Researcher: The target is the RNA polymerase Rpb5 N-terminal domain-containing protein from Mesangiospermae.

Target sequence: MVLPEDEITRLFRVRKTVMQMLKDRNYLVGDFEINMTREQFRNKYGESMKREDLTISKAKRNDSSDQIYVFFPEEPKVGVKAMKSYTNRMKSENVVRAMLVVQQNLTPFARTCISEISSKFHLEVFQVNVVII

Starting minibinder: SLRKAKEEMAKMFLKNVPGDDDDYDYDDFEFDDDDDDIIDNILIKHIMRIFKNNPKYHKFYIKALKLLKAQ

Co-folded model of the target and the binder:
């Protein structure tokens, strides 16, 4: 399945923004990852890229054991099933911090779950549908 | 099984407790066999709280307790 060109451009822009944000938060992000062109991005992930292929893992500059994941859920509205999948992966790899880059929003139960697990997992939500209309 | 009891509780909730469009996804209520799953337990706790705290749903609270006891 091939994504539309405007969606590839949107994913490129979001990924670039996320990389800059991570660098600003003292994660180890190389200049190439921020300065990657749209063409380089498209070549790296292919025309049939899936959001799940965009998953980012970065460590803090001053603490290599302090890692963050950035997930790009396929679902426009993220539910508890996707949340379970991400938290299980985080648990298995001893990562306690993640960002969820959601296309639209989360279900009320998914939002409740983020709040209830906050003592163990720090999950931030970044909603891309609000940025560009 | 306890997973099956949780699934029946979720079906009862979805059928009888009104919500907005897209408030819930049926896939949100896929429970696994791990009784200590933190996400599943949060979901069940939330359902039980709604049944317990609203008198018109109290019969569902009683049914849910029986389902859990039978496991």

Modeller: Every structure and binding outcome here is computed rather than measured.

Researcher: I only have budget for variants that improve binding. Does D25→S in the binder qualify?

Modeller: It doesn't; predicted binding is flat. This loop aspartate has no stable contact with the target, and serine only grazes target T107, so its charge seems to matter little. The starting design remains the parent sequence, on which the next step builds.

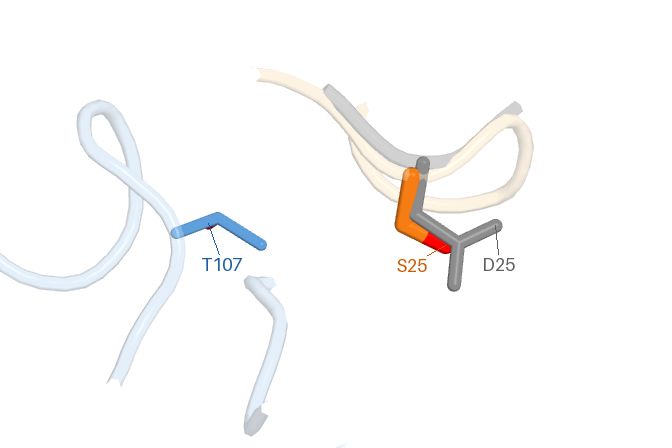
Binder D25→S near target T107, with the old side chain gray, the new one orange and the target's residues blue. Each close-up shows one of several predicted models, with close polar atoms joined by dashes; the discussion ignores those that don't recur across predictions.

Researcher: Would D28→A with I47→E disrupt binding?

Modeller: Yes, predicted binding is weaker. Binder loop residue D28 rests against target G79 and V80 and hydrogen-bonds to the V80 backbone and T107, while binder I47, in helix 2, brushes target F109. The variant has no reliable pose. Alanine's side chain cannot make those bonds, and glutamate brings charge near an aromatic ring, so either could be responsible. Neither is kept.

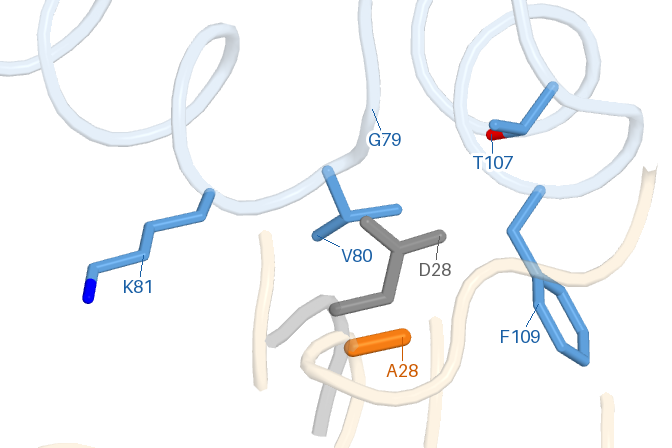
Binder D28→A with target G79, V80, K81, T107 and F109.

Researcher: Up, down or flat: how does D37→S affect binding?

Modeller: Flat, in the prediction. Binder D37, in a loop, only skims target K84, and serine makes no lasting contact. So marginal a contact appears dispensable, and the parent sequence stays.

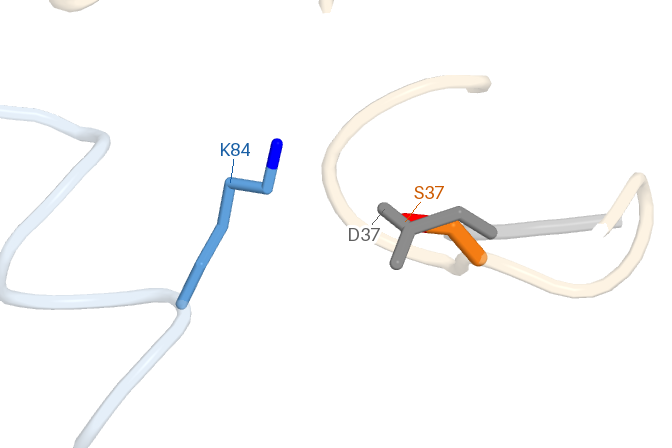
Binder D37→S near target K84.

Researcher: Would ordering H46→E give me a better binder than I have now?

Modeller: Yes, it is predicted to be far better. In binder helix 2, histidine lies against target F109, whereas glutamate reaches both F109 and T112. Its flexible stem may fit this surface better than a ring. The binder loop also shifts: Y24 gains packing with target P108, and D28 trades packing with target G79 for T107, though a backbone hydrogen bond to target K77 and a salt bridge to target K84 are lost. E46 enters the parent sequence.

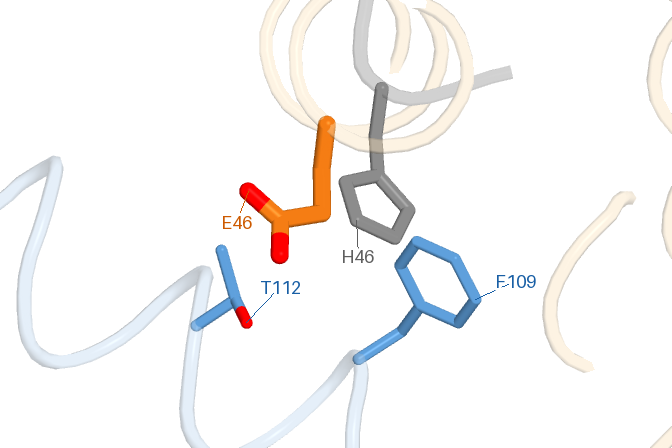
Binder H46→E with target F109 and T112.

Researcher: Does L43→V qualify for my budget?

Modeller: It qualifies; predicted binding goes up. Both side chains sit against target V80 and F109 from helix 2, but with valine, binder D28 also reaches target F109, binder I42 reaches target T112, and binder D32 regains its salt bridge to target K84. Binder E30 loses a backbone hydrogen bond to that lysine. The smaller side chain may let its neighbours settle closer. V43 is carried forward.

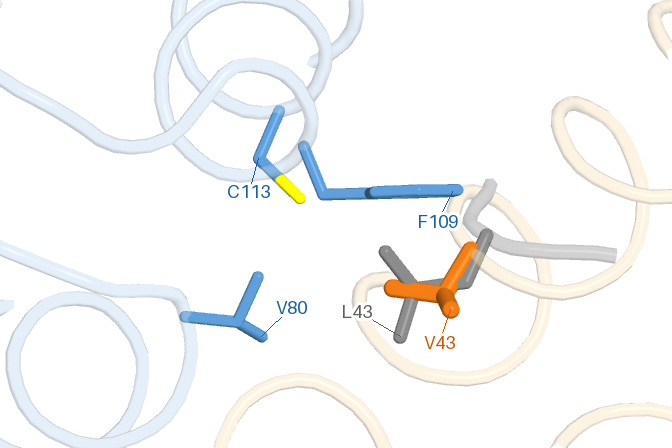
Binder L43→V with target V80, F109 and C113.

Researcher: Would I42→H disrupt binding?

Modeller: Yes, predicted binding is severely disrupted. Binder I42, in helix 2, nestles against T112, C113 and E116 on a target helix. With histidine, no dependable pose emerges. A flat, polar ring probably fits poorly where a branched hydrocarbon sits, and the parent sequence keeps I42.

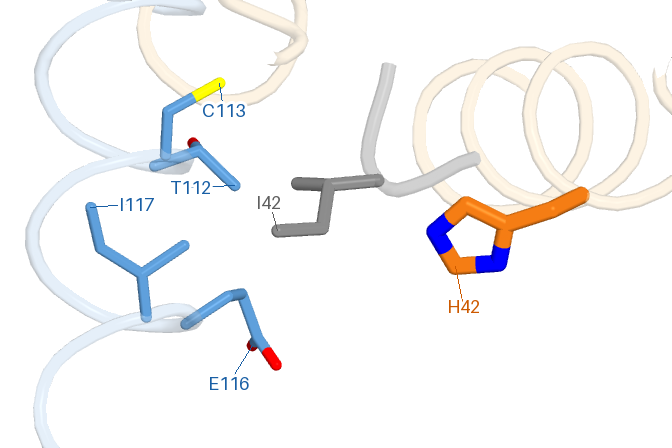
Binder I42→H laid onto the parent's pose, with target T112, C113, E116 and I117.

Researcher: Is binding up, down or flat with F13→K?

Modeller: Far down, as modelled. Binder F13 extends from helix 1 to meet target F109, and the lysine variant cannot be placed with confidence. The likely cost is replacing contact between two aromatic rings with a charge beside a nonpolar surface. F13 stays.

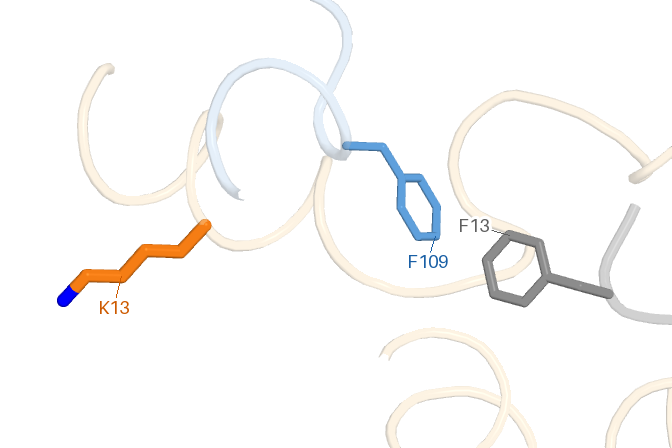
Binder F13→K laid onto the parent's pose, with target F109.

Researcher: Would ordering I42→M with V43→L give me a better binder?

Modeller: No, a far worse one is predicted. Both helix 2 positions keep their target partners: T112, C113 and E116 for methionine, V80 and F109 for leucine. However, binder D28 loses its packing with target T107 and F109. Restoring leucine undoes an earlier gain and plausibly explains part of the drop, but this step does not isolate methionine's effect. Both changes are dropped.

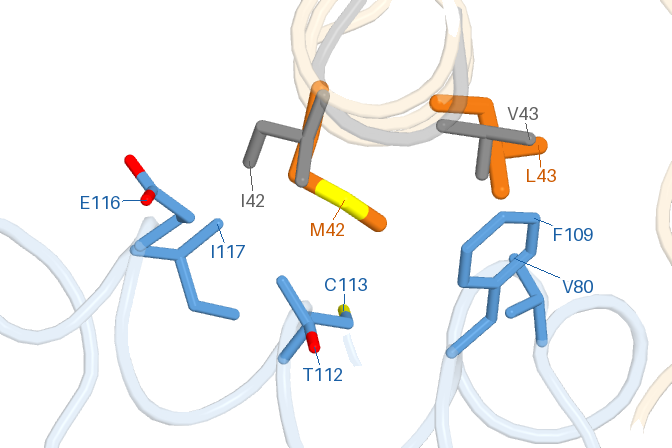
Binder I42→M and V43→L with target V80, F109, T112, C113, E116 and I117.

Researcher: If I pay only for improvements, does I39→A qualify?

Modeller: It doesn't; computed binding falls steeply. Binder I39, in helix 2, lies against target K84 and C113. Alanine meets target V80 and K84 but loses C113, and binder E30 loses its salt bridge to target K81. Binder D37 gains a bridge to target K84, which apparently cannot make up for the missing nonpolar bulk. I39 stays.

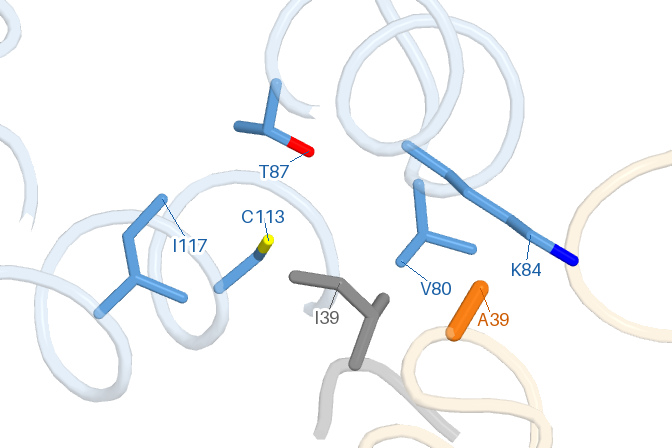
Binder I39→A with target V80, K84, T87, C113 and I117.

Researcher: Would I42→T disrupt binding?

Modeller: Yes, the prediction is far worse. The parent's isoleucine covers target T112, C113 and E116, while the threonine variant has no trustworthy pose. Threonine branches like isoleucine but is smaller and polar, which suggests that branching alone is not enough here. The change is discarded.

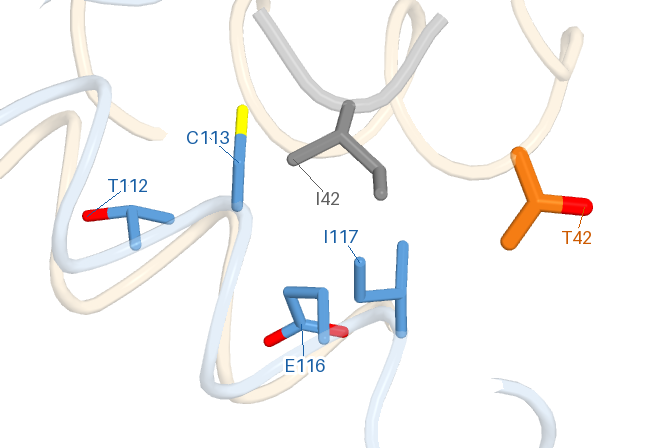
Binder I42→T laid onto the parent's pose, with target T112, C113, E116 and I117.

Researcher: Up, down or flat for I39→N?

Modeller: Sharply down, by prediction. Isoleucine's packing against target K84 and C113 gives way to an uncertain pose. Asparagine is bulkier than alanine, but its amide is probably a poor partner for cysteine and the hydrocarbon stem of lysine. The parent sequence is unchanged.

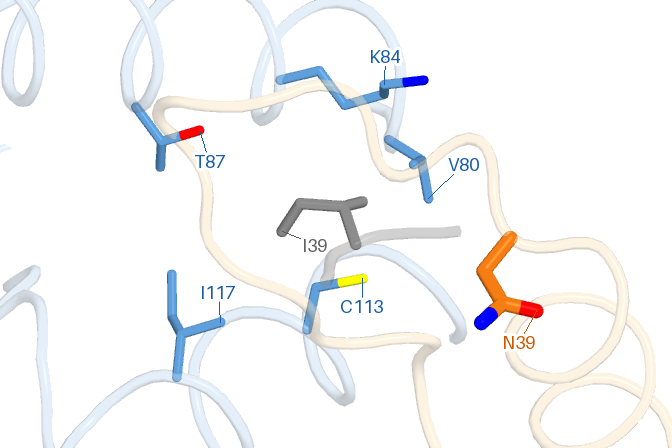
Binder I39→N laid onto the parent's pose, with target V80, K84, T87, C113 and I117.

Researcher: Would I get a better binder by ordering F13→I with I39→M?

Modeller: No, it is expected to be far worse. At binder position 13, isoleucine only grazes target F109, which phenylalanine packs against. Methionine at binder position 39 keeps target K84 and C113 and adds M83, T87 and I117. The lost ring contact may outweigh that wider reach, or methionine may itself fit badly; the two cannot be separated here. Neither is kept.

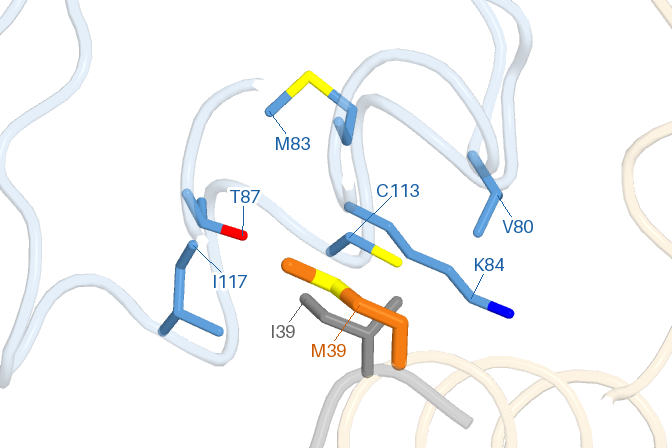
Binder I39→M with target V80, M83, K84, T87, C113 and I117.

Researcher: Does F13→M with K45→P earn a place in my budget?

Modeller: It doesn't; predicted binding drops a long way. In the parent, binder F13 meets target F109 and binder K45 skims target E116, but the variant's placement is unreliable. Methionine removes the aromatic ring, and proline may distort helix 2 because it lacks a backbone amide hydrogen. Either could account for the loss, and both are left behind.

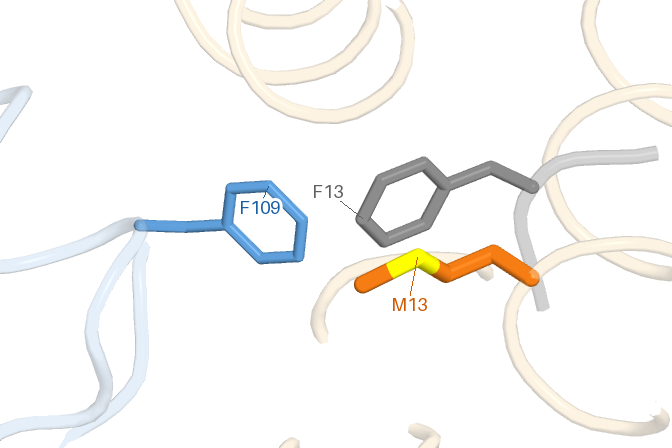
Binder F13→M with target F109.

Researcher: Would D28→E with F29→M disrupt binding?

Modeller: Yes, modelled binding is badly disrupted. In the binder loop, D28 hydrogen-bonds to target T107 and the V80 backbone, and F29 leans on target F109. The variant yields no convincing pose. Glutamate keeps the charge but may be too long for those bonds, while methionine gives up a ring, so the cause is ambiguous. The parent sequence stands.

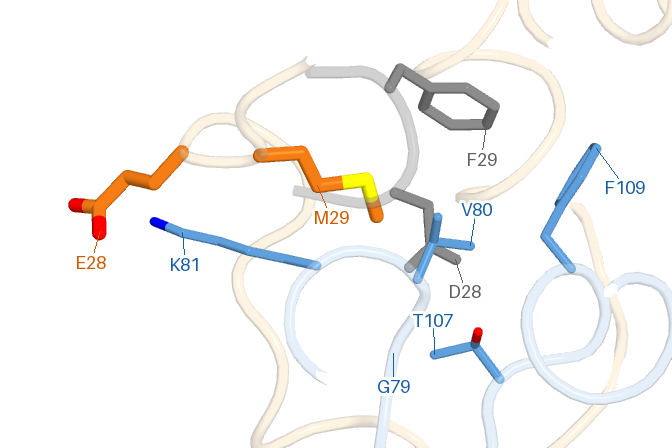
Binder D28→E and F29→M laid onto the parent's pose, with target G79, V80, K81, T107 and F109.

Researcher: Does D27→V send binding up or down, or leave it flat?

Modeller: Down, in the prediction. Binder D27 only brushes target K81, and valine has no persistent contact, so their own contacts explain little. Nearby, binder D28 loses its hydrogen bond to target T107 and its packing with V80, and binder Y24 loses target P108. Valine may alter the shape of the loop. D27 stays.

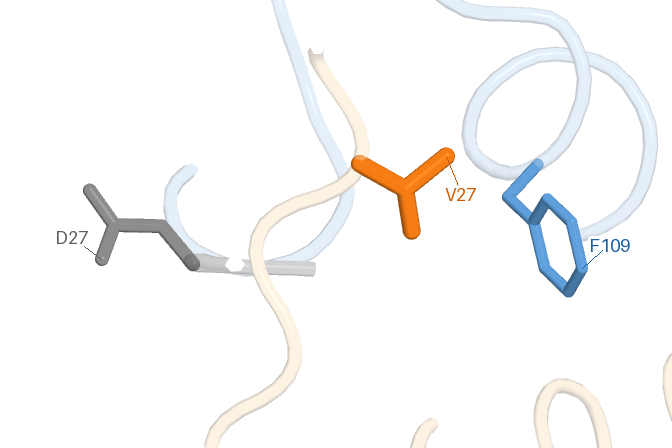
Binder D27→V, with the old binder laid onto the new pose, near target F109.

Researcher: Would ordering D23→H with F29→N improve on what I have?

Modeller: No, the predicted binder is far worse. In the parent's loop, D23 forms a salt bridge with target K77 and F29 contacts target F109; the variant has no well-defined pose. It removes both a negative charge beside a lysine and a ring beside a ring, so neither change alone can be blamed. Both are dropped.

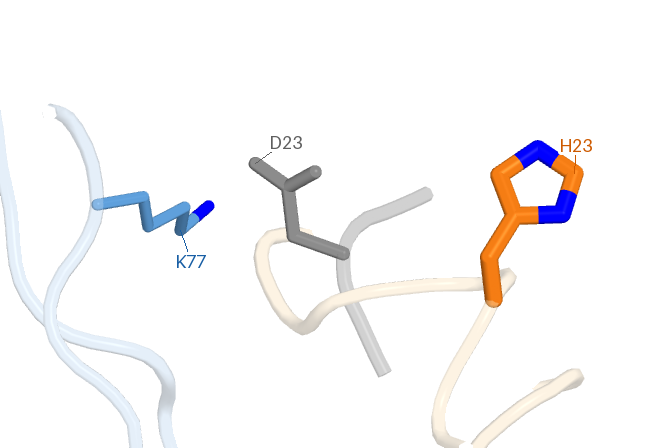
Binder D23→H laid onto the parent's pose, with target K77.

Researcher: Does D40→Y qualify as an improvement worth paying for?

Modeller: It doesn't; computed binding is much weaker. Binder D40, in helix 2, forms a salt bridge with target K84, and the tyrosine variant cannot be positioned reliably. Losing the charge pair, adding a bulky ring, or both may be the cause. D40 stays.

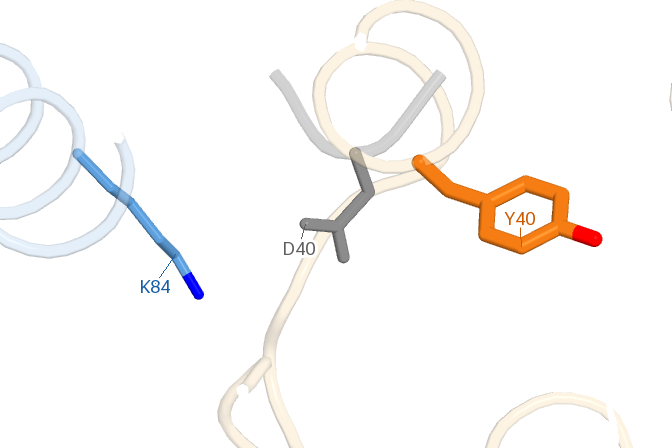
Binder D40→Y with target K84.

Researcher: Would E46→S disrupt binding?

Modeller: Yes, predicted binding weakens. Serine still meets target F109 but loses glutamate's contact with target T112. Histidine also lacks that contact, so reaching T112 is a plausible reason for glutamate's advantage over both, though its charge may contribute too. E46 stays.

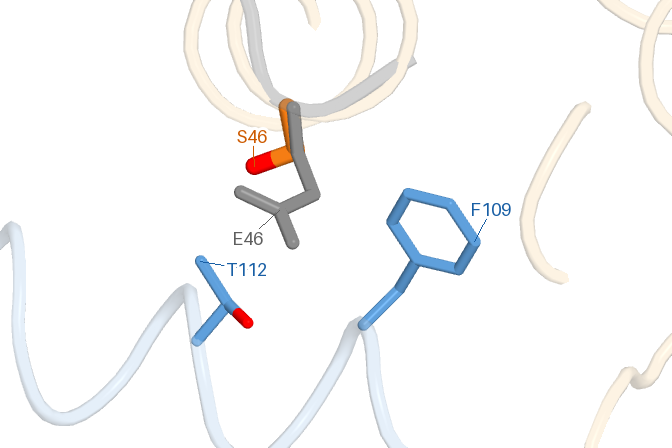
Binder E46→S with target F109 and T112.

Researcher: Up, down or flat: how does D22→P with I38→E affect binding?

Modeller: Up, as predicted. In binder helix 2, glutamate keeps isoleucine's packing against target K120 and adds a salt bridge to it. In the binder loop, D22 has no stable contact in the parent, whereas proline's backbone accepts a hydrogen bond from target K77. Binder D23 also gains packing with target P108, while binder E30 loses packing with target K81. The charge pair, a stiffer loop, or both may help. Both changes are carried forward.

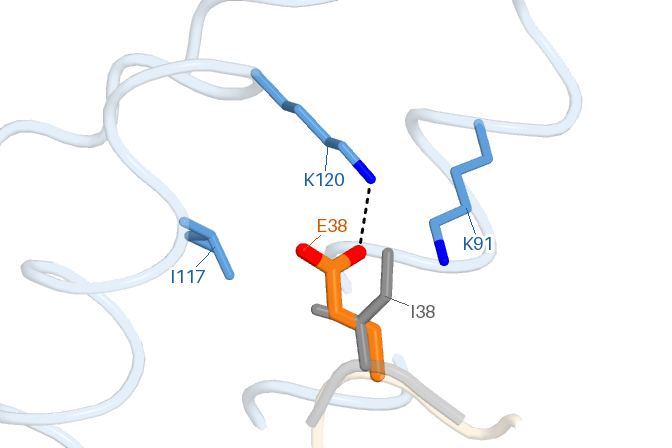
Binder I38→E with target K91, I117 and K120.

Researcher: Which design is best overall?

Modeller: The one carrying D22→P, I38→E, L43→V and H46→E. It is predicted to bind far better than the starting design, and its interface is modelled with confidence.

Final sequence: SLRKAKEEMAKMFLKNVPGDDPDYDYDDFEFDDDDDDEIDNIVIKEIMRIFKNNPKYHKFYIKALKLLKAQ

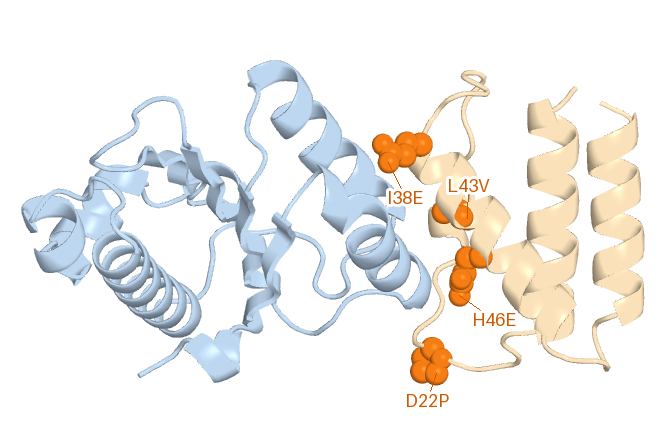
The whole final complex, with the target pale blue, the binder pale orange and the side chains that differ from the start as orange spheres.

Researcher: What does this target want from a binder?

Modeller: The predictions favor a largely nonpolar cluster around target F109, made of binder F13, Y24, F29, V43 and I47. Every variant lacking the ring at binder position 13 or 29 fares far worse, although F29 is only changed alongside another residue. Fit matters in binder helix 2, where the predictions favor isoleucine at 39 and 42, valine over leucine at 43, and glutamate at 46, which reaches target T112.

Around that cluster, they favor acidic side chains facing the target's lysines: binder E30 with target K81, binder D32 and D40 with target K84, and binder E38 with target K120, though E38's gain is seen only together with P22. They also favor a loop that holds binder D28 where it can hydrogen-bond to target T107 and the V80 backbone.

In the binder, the predictions argue against small or polar replacements for the two isoleucines at 39 and 42, lysine at 13, valine at 27, tyrosine at 40 and serine at 46. Serine at the peripheral positions 25 and 37 leaves predicted binding about the same.